# Fitting a helical minibinder to the charged surface of FadD13

This site asks a binder to handle opposite charges and exposed nonpolar groups on one surface. An acidic helix with a phenylalanine among its carboxylates lies beside short strands and loops bearing arginine, lysine, proline and alanine. Covering the nonpolar parts can be favorable, but any charge taken out of water needs a partner in return.

The target is the long-chain-fatty-acid–CoA ligase FadD13 from Nocardiaceae, possibly a single domain of it, and the binder has 77 residues. All structures and outcomes here come from model predictions, not from experiments.

Target sequence: MIITGGENVYPAEVEEALFDHPAVAEVAVIGTPDEKWGEAICAVVVPRPGATVDLEELRSHAAERIGRYKLPRRLELLNCLPRNAAGKVLKTELRRRYNTLS

Starting binder sequence: GLSEEEEMTLATAALYDIFSEAFAEAKRAGSPAEGERILRRGLERGQRALSRSRYPAVRATAEYRFERWLRKYRRHQ

Folding the sequences together gives this model.
């Protein structure tokens, strides 16, 4: 659960909208601390090989499916997402990694 | 040998290719049930491609990632 600008946002809904983008191989959505919004929605994306993706493209694509306040305000690119032995994404590690950058 | 991170990077690319191909085939199926069977054959291929990795996370990731492809298919039925 992310609270951004006083609104509740479920990461899974945002992730599904972003995953539909043809340049996205993997995505995880986290909240990161933000002076303006309390939390900002951060998309951590692994692009498919040979593809490029930027924040505006992802926002425009996702806006067709979800409300504007749910759209990511930050984008981070990785080669792979950290996962536990069950293959589940370790969002605690992603939050730790990107909280120090904000 | 390759590190877990290096194997996961290769796995991400391989699974994207396997699942996107299965997804395109499933969209051409004559019924939703046939399409889901096609997708599940894609899952089996992804699991086999990663089955020899020494890293549990790499061996397990095909099933976890497949769930997003299955949900995507069902949304468009």
């Amino acid at each position: 659960m992310i609270i951004t600008g006083g609104e509740n946002v479920y990461p899974a809904e945002v992730e599904e909208a972003l995953f539909d983008h043809p340049a996205v191989a993997e995505v995880a959505v986290i909240g990161t601390p933000d002076e303006k919004w309390g939390e900002a929605i951060c998309a951590v994306v692994v692009p498919r090989p040979g593809a490029t993706v930027d924040l505006e493209e992802l926002r425009s694509h996702a806006a067709e499916r979800i409300g504007r306040y749910k759209l990511p305000r930050r984008l981070e690119l990785l080669n792979c997402l950290p996962r536990n032995a069950a293959g589940k994404v370790l969002k605690t590690e992603l939050r730790r990694r990107y909280n120090t950058l904000s | 040998g390759l590190s877990e991170e290096e194997e996961m990077t290769l796995a991400t690319a391989a699974l994207y290719d396997i699942f996107s191909e299965a997804f395109a085939e499933a969209k051409r199926a004559g019924s939703p049930a046939e399409g889901e069977r096609i997708l599940r054959r894609g899952l089996e291929r992804g699991q086999r491609a990663l089955s020899r990795s020494r890293y549990p996370a790499v061996r397990a990731t095909a099933e976890y990632r497949f769930e997003r492809w299955l949900r995507k298919y069902r949304r468009h039925q």

Every change is made in the binder, and each mutant is compared with the parent sequence, meaning the best design up to that point.

## 1. Position 68

The change is R to V at position 68, in helix 3, and predicted binding is greatly reduced. In the parent sequence, R68 forms a salt bridge with target E15, lies against target F19 and hydrogen-bonds to the backbone of target V27. Valine has neither the reach nor the polar tip to do all this, which probably explains why the model cannot place the mutant confidently. The parent sequence stays.

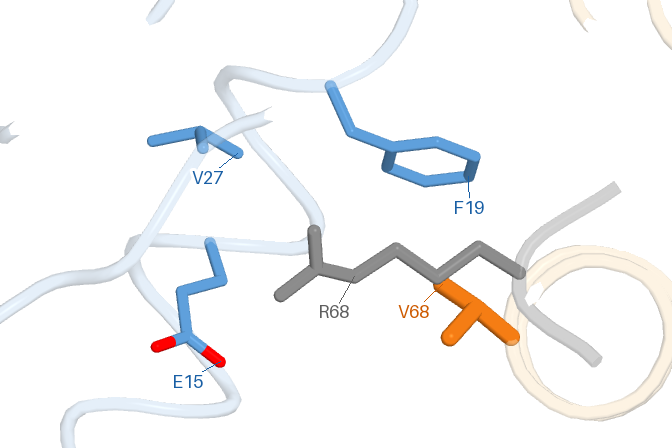
R to V at position 68 beside target E15, F19 and V27, with the old side chain gray, the new one orange and target residues blue. Throughout, dashed lines are the polar contacts of just the one model drawn; a bond that most other predictions lack is treated as absent in the text.

## 2. Positions 13 and 75

This mutant combines A to F at position 13 with R to P at position 75, and it scores far below the parent sequence. No reliable complex emerges. A13, in helix 1, sits against target P49, where a ring may not fit. R75 pairs with target E16 and D20, and proline both removes that charge and tends to break helices. Either change could be responsible, and neither is kept.

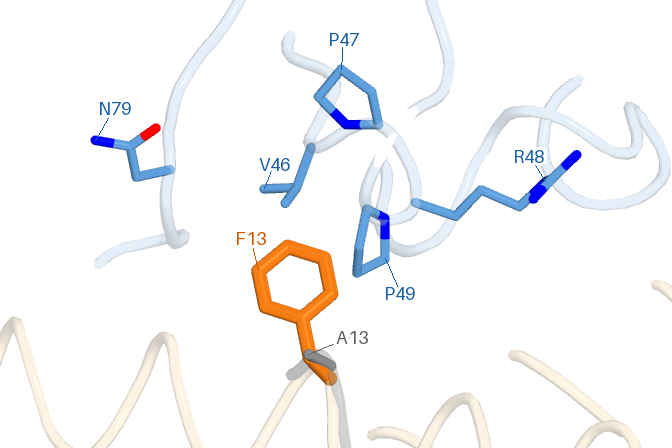
A to F at position 13, laid onto the parent's pose, near target V46, R48, P49 and N79.

## 3. Positions 5, 68 and 69

With E to L at position 5, R to F at position 68 and W to E at position 69, predicted affinity decreases sharply. The binding mode becomes uncertain, and the mutant is dropped. Binder E5 had touched target C80, while R68 and W69 both covered target F19. Phenylalanine cannot supply arginine's polar bonds, and glutamate brings negative charge toward an acidic helix, though the effects cannot be separated.

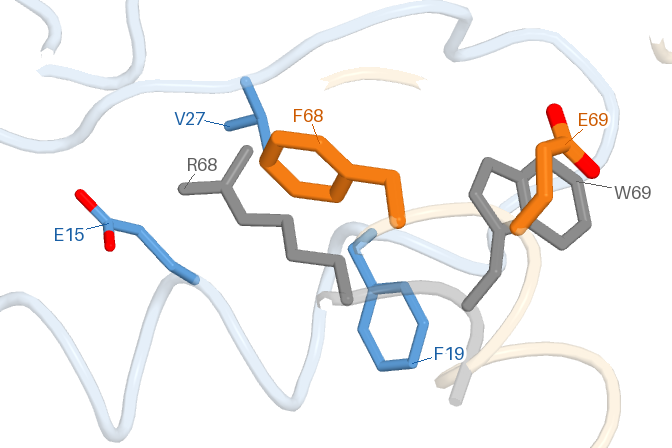
R to F at position 68 and W to E at position 69, with target E15, F19 and V27.

## 4. Position 16

Changing Y to W at position 16, in helix 1, is predicted to strengthen binding. The tyrosine rests against target A25 and R48 and hydrogen-bonds to the backbone of target P22. Tryptophan gives up that bond, keeps the other contacts and extends to target P49. Proline stacks well against aromatic rings, so the broader surface seems to be worth more than the hydrogen bond. This mutant becomes the parent sequence.

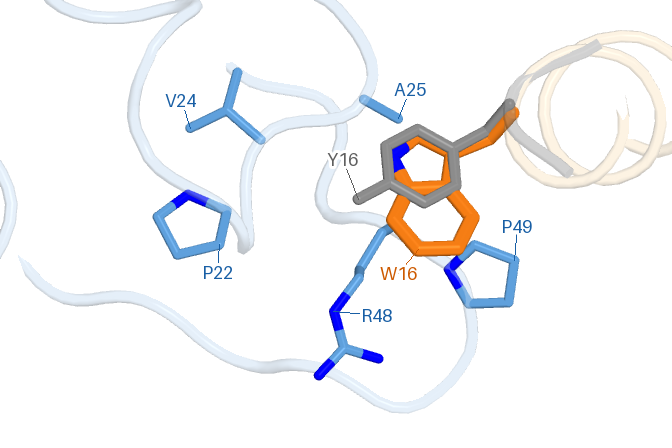
Y to W at position 16, among target P22, A25, R48 and P49.

## 5. Positions 4, 65 and 75

Here the changes are E to Q at position 4, R to D at position 65 and R to A at position 75. Predicted binding is reduced. Position 4 only grazes target R83 in either form. D65 loses arginine's salt bridge to target E26, and A75 no longer reaches target E16 or D20. Binder T12 and K72 pick up contacts with target E26 and D20, respectively, but these apparently do not make up for the lost charge pairs. The parent sequence is retained.

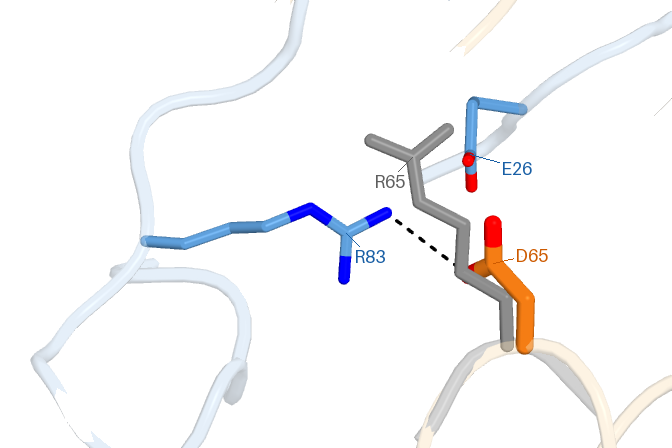
R to D at position 65, with target E26 and R83.

## 6. Positions 5 and 64

The mutant carrying E to Y at position 5 and Y to W at position 64 is predicted to bind far more weakly. Binder E5 only brushes target C80, whereas Y64 lies against G87 and K88 in a target loop. A larger ring could crowd that loop, but with no trustworthy model of the complex, position 5 is just as open to suspicion. Both changes are discarded.

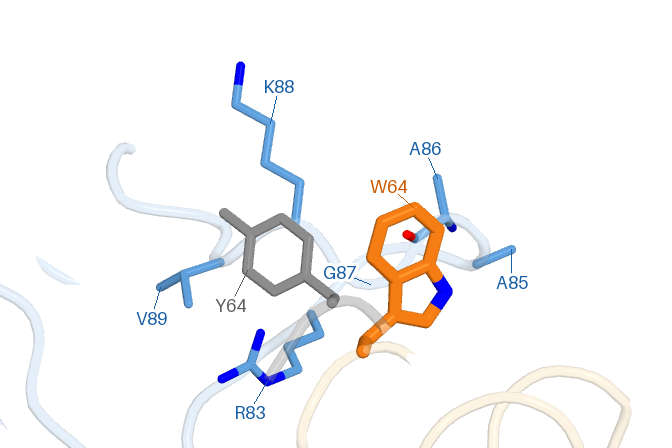
Y to W at position 64, beside the target loop that includes R83, G87 and K88.

## 7. Position 71

On changing R to E at position 71, in helix 3, predicted affinity decreases steeply. The salt bridge to target E16 gives way to carboxylates facing each other, so attraction presumably turns into repulsion. Helix 1 is affected too, with binder A13 touching target P49 in place of W16. As a single change, this is good evidence that positive charge suits the position, and R71 stays.

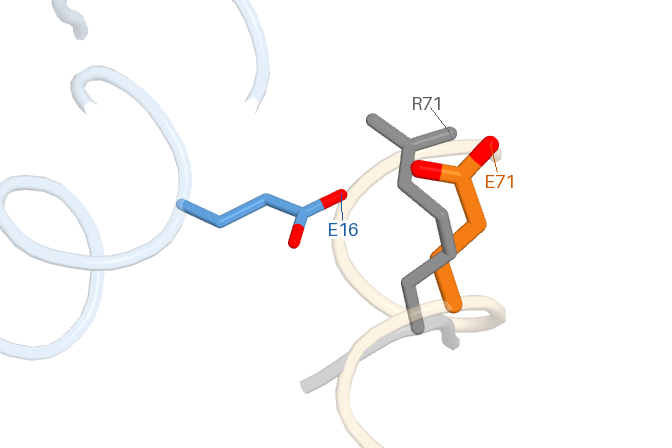
R to E at position 71, opposite target E16.

## 8. Positions 21, 61 and 65

Together, E to R at position 21, T to D at position 61 and R to Q at position 65 give improved predicted binding. R65 had paired with target E26 at the price of sitting near the positive target R83. Neutral Q65 hydrogen-bonds to E26 without that conflict. D61, in a binder loop, forms a salt bridge with R83, although it also approaches E26. Binder Y64 moves from target G87 and K88 to R83, T12 meets target E26, and A60 leaves target A86.

Better charge matching around R83 is a plausible explanation, but no change is isolated, including the one at position 21, which has no lasting target contact. All three are carried forward.

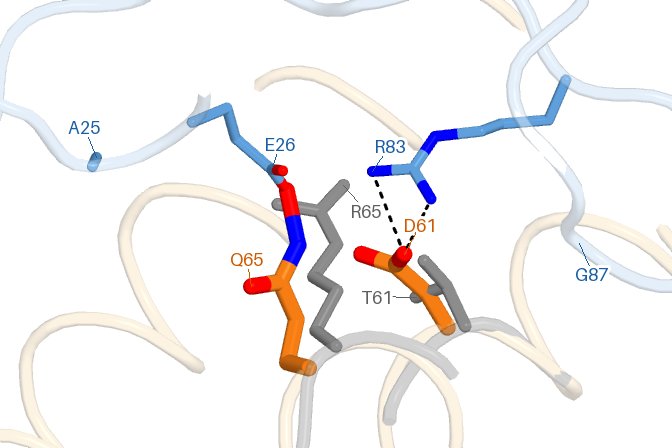
R to Q at position 65 and T to D at position 61, near target E26, R83 and G87.

## 9. Position 55

After Y to F at position 55, predicted binding is essentially unchanged. Neither ring at this loop position holds a contact with the target, so the hydroxyl seems to matter little in this background. The parent sequence keeps its tyrosine.

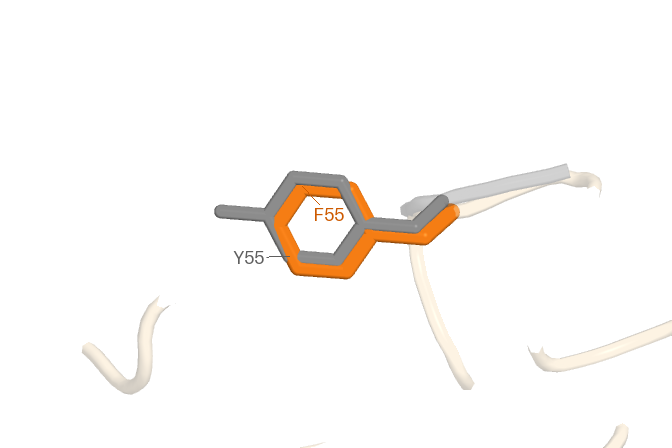
Y to F at position 55, with no target residue close enough to draw.

## 10. Positions 5 and 72

Pairing E to F at position 5 with K to R at position 72 is predicted to weaken binding severely. The model finds no convincing placement. Binder K72 lies against target F19, and arginine keeps its charge but has a bulkier tip. At position 5, on the edge of target C80, a charged residue becomes nonpolar. The old contacts do not account for so large a loss, and neither change is adopted.

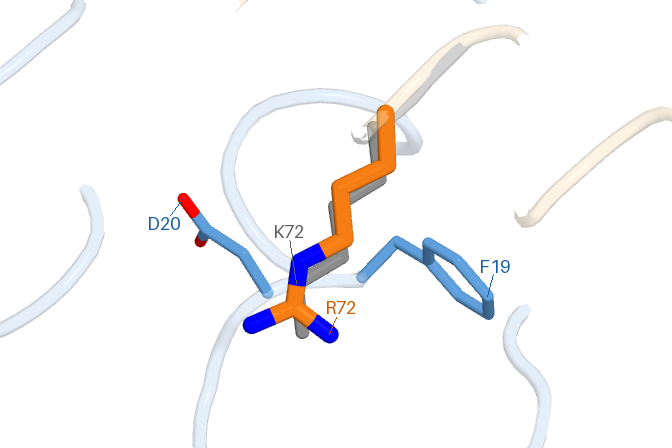
K to R at position 72, near target F19 and D20.

## 11. Positions 68 and 72

With R to E at position 68 and K to N at position 72, the mutant scores far below the parent sequence. Its position on the target is unresolved. Both original side chains lean on target F19, and R68 also hydrogen-bonds to the backbone of target V27. The replacements are shorter and swing the charge toward negative, probably a poor match for the acidic helix. The parent sequence stands.

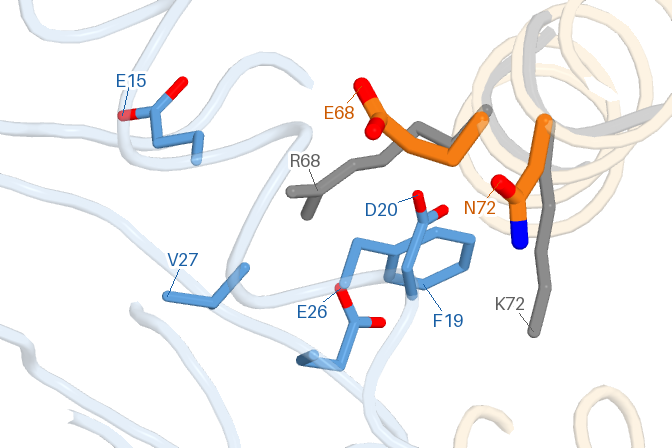
R to E at position 68 and K to N at position 72, laid onto the parent's pose, with target E15, F19, D20 and V27.

## 12. Positions 12 and 72

For T to Y at position 12 combined with K to V at position 72, predicted binding is strongly reduced. Binder T12 sits against target E26, where tyrosine may be too large, and valine lacks the long chain that K72 lays over target F19. Without a dependable complex, both explanations remain guesses. The mutant is set aside.

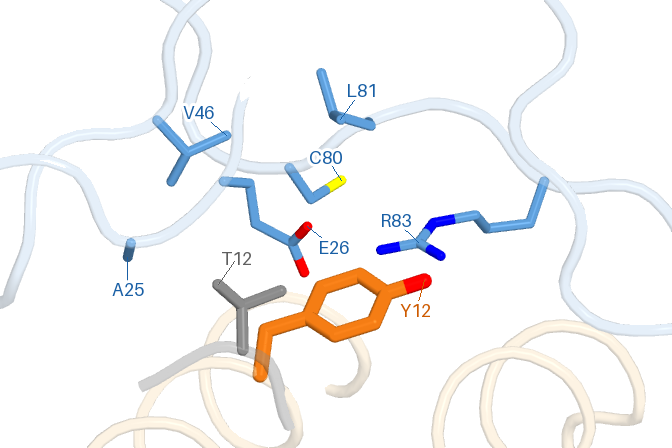
T to Y at position 12, laid onto the parent's pose, near target E26, V46, L81 and R83.

## 13. Position 4

A single change, E to F at position 4, gives a mutant predicted to bind much more weakly. Binder E4 has no persistent target contact, and the ring only skims target R83. Elsewhere, binder E5 meets target C80, and a backbone hydrogen bond from A57 to target A85 replaces the contact made by P56. These small shifts hardly explain the result, though lost negative charge near R83 might contribute. E4 is kept.

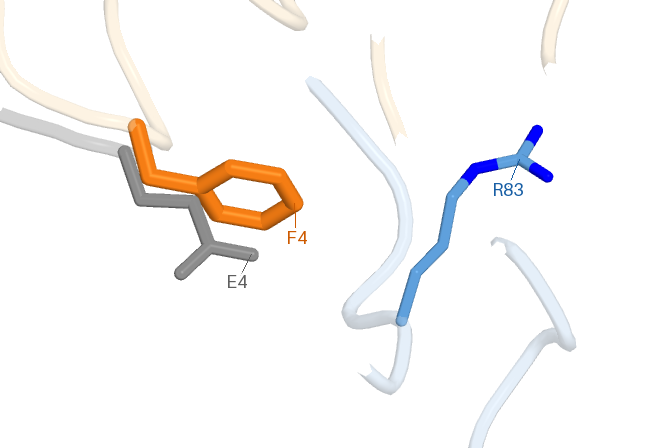
E to F at position 4, with target R83.

## 14. Positions 17 and 62

With D to E at position 17 and A to P at position 62, predicted affinity increases. Neither position engages the target steadily before or after, so the contacts offer no explanation. Glutamate favors helices more than aspartate does, and proline may stiffen the loop just before helix 3, so either could help hold the binder in shape. Both enter the parent sequence.

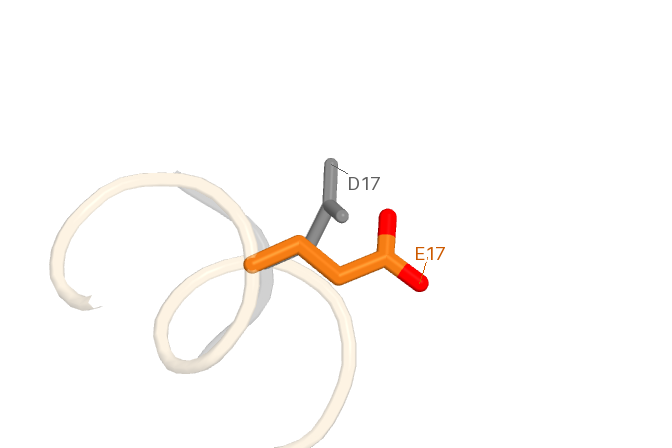
D to E at position 17, with no target residue within drawing range.

## 15. Positions 61 and 72

Combining D to Y at position 61 with K to D at position 72 is predicted to weaken binding greatly. No well-defined complex is found. Tyrosine removes the salt bridge to target R83, along with the unfavorable approach to target E26. Aspartate replaces the lysine over target F19 with a short acid likely to lie near target D20. The loss cannot be assigned to one change, and the parent sequence remains.

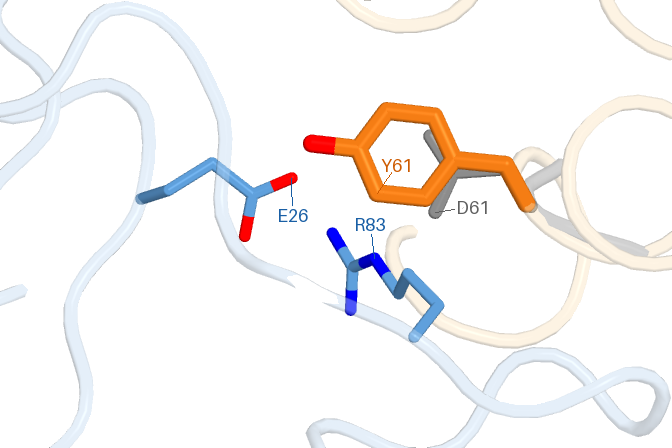
D to Y at position 61, laid onto the parent's pose, beside target E26 and R83.

## 16. Positions 24, 55 and 63

This mutant has A to R at position 24, Y to F at position 55 and E to R at position 63, and predicted affinity decreases by a wide margin. The positions lie in helix 1, a loop and helix 3, and none keeps a target contact in either form. The interface gives no reason for the drop, and the combination is not taken forward.

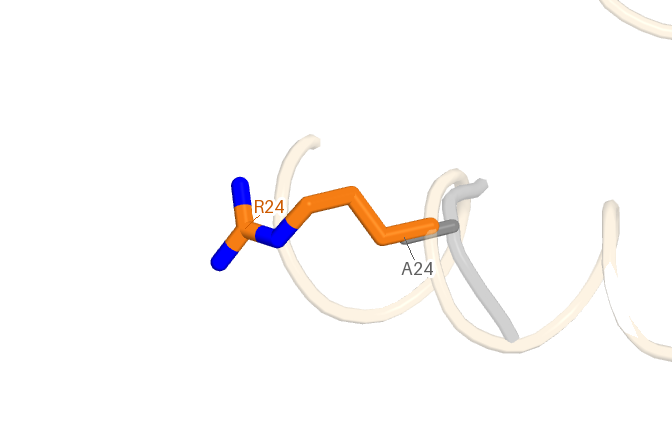
A to R at position 24, with no target residue near enough to show.

## 17. Positions 56 and 68

With P to M at position 56 and R to M at position 68, predicted binding is heavily reduced. M68 still touches target F19 but cannot hydrogen-bond to the backbone of target V27, and M56 loses proline's contact with target A85. The binder loop finds new contacts, V58 with target A86 and R59 with target R83, while M8 and D61 let go of R83. Alongside the other substitutions at position 68, this suggests that nonpolar contact cannot stand in for arginine, although position 56 may share the blame. Neither change is kept.

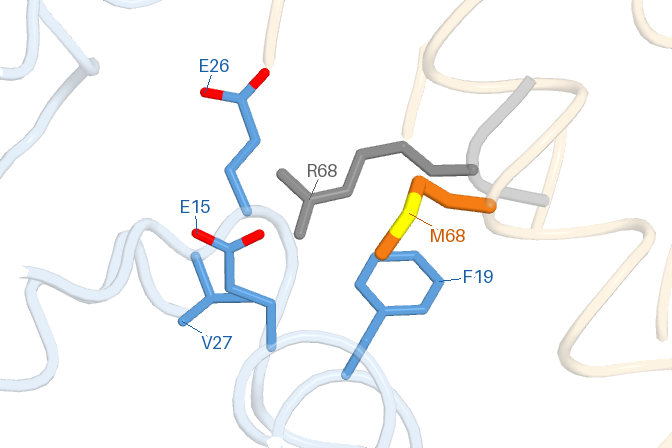
R to M at position 68, with target E15, F19, E26 and V27.

## 18. Positions 24 and 63

The mutant with A to R at position 24 and E to R at position 63 is predicted to bind more tightly. Neither arginine holds onto the target, but binder Y64 returns from target R83 to G87 and K88, and Q65 settles against R83. Binder D61 loses both its salt bridge to R83 and its closeness to target E26, so that bridge appears dispensable. Added positive charge might suit the acidic site from a distance. This becomes the parent sequence.

Mutant 16 differs only in having F55, which was harmless in mutant 9. Either that change depends on its background, or the prediction is sensitive to small differences away from the interface.

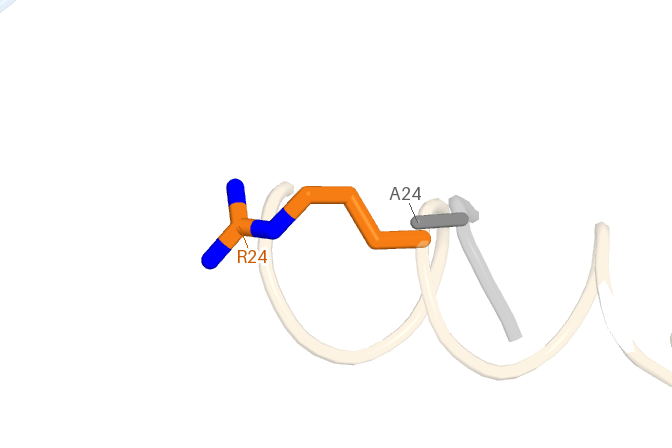
A to R at position 24, with no target residue close enough to appear.

## 19. Positions 60 and 65

Introducing A to H at position 60 and Q to W at position 65 gives a mutant that scores below the parent sequence. H60 contacts target R83, where alanine had only grazed the target loop from N84 to G87, and W65 lies against target E26 instead of R83. Binder R59 also reaches R83, but Y64 leaves target G87 and K88, and R68 loses a salt bridge to target E16. The added bulk may unseat helix 3. The parent sequence is retained.

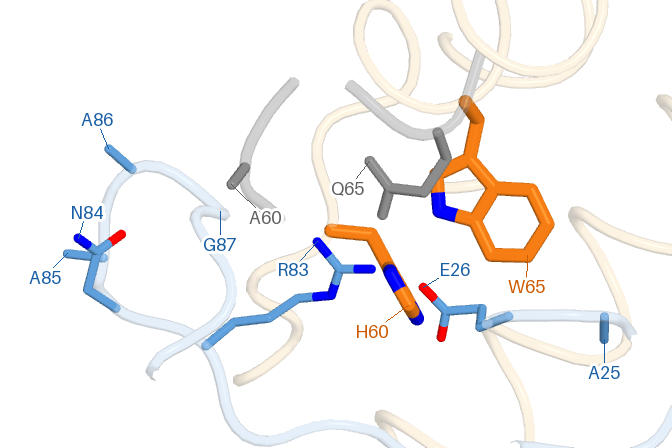
Q to W at position 65 and A to H at position 60, near target E26, R83 and the N84 to G87 loop.

## What the predictions favor at this site

The best design is mutant 18, which is predicted to bind far more tightly than the start and has a confidently modelled interface. It carries W16, E17, R21, R24, D61, P62, R63 and Q65.

Final binder sequence: GLSEEEEMTLATAALWEIFSRAFREAKRAGSPAEGERILRRGLERGQRALSRSRYPAVRADPRYQFERWLRKYRRHQ

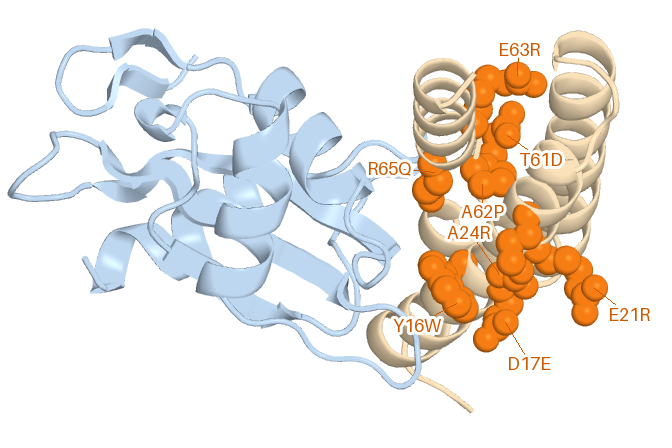
The whole final complex, with the target pale blue, the binder pale orange and side chains that differ from the start as orange spheres.

The predictions favor long, positive side chains along helix 3, facing target E15, E16 and D20. The clearest cases are binder R68, which combines salt bridges with contact to target F19 and a hydrogen bond to the target V27 backbone, and R71, which pairs with target E16. Binder W69 and K72 complete the cover over F19, and R75 bridges to E16 and D20, though these were only changed in combinations.

On helix 1, the model prefers tryptophan at position 16 against target A25, R48 and P49, while binder M8 and T9 meet target C80 and N79. Binder P56 and Y64 rest on the target loop at A85, G87 and K88. Between target E26 and R83, a neutral, polar residue such as Q65 appears to suit the opposing charges.

The predictions argue against acids facing the acidic helix, against replacing R68, and against an aromatic ring at position 4. Extra bulk at positions 5, 12, 13, 60, 64 and 65 appears only in mutants with weaker predicted binding, but always alongside other changes. Positions away from the target also move the predictions in both directions, so each change needs judging in the sequence that will carry it.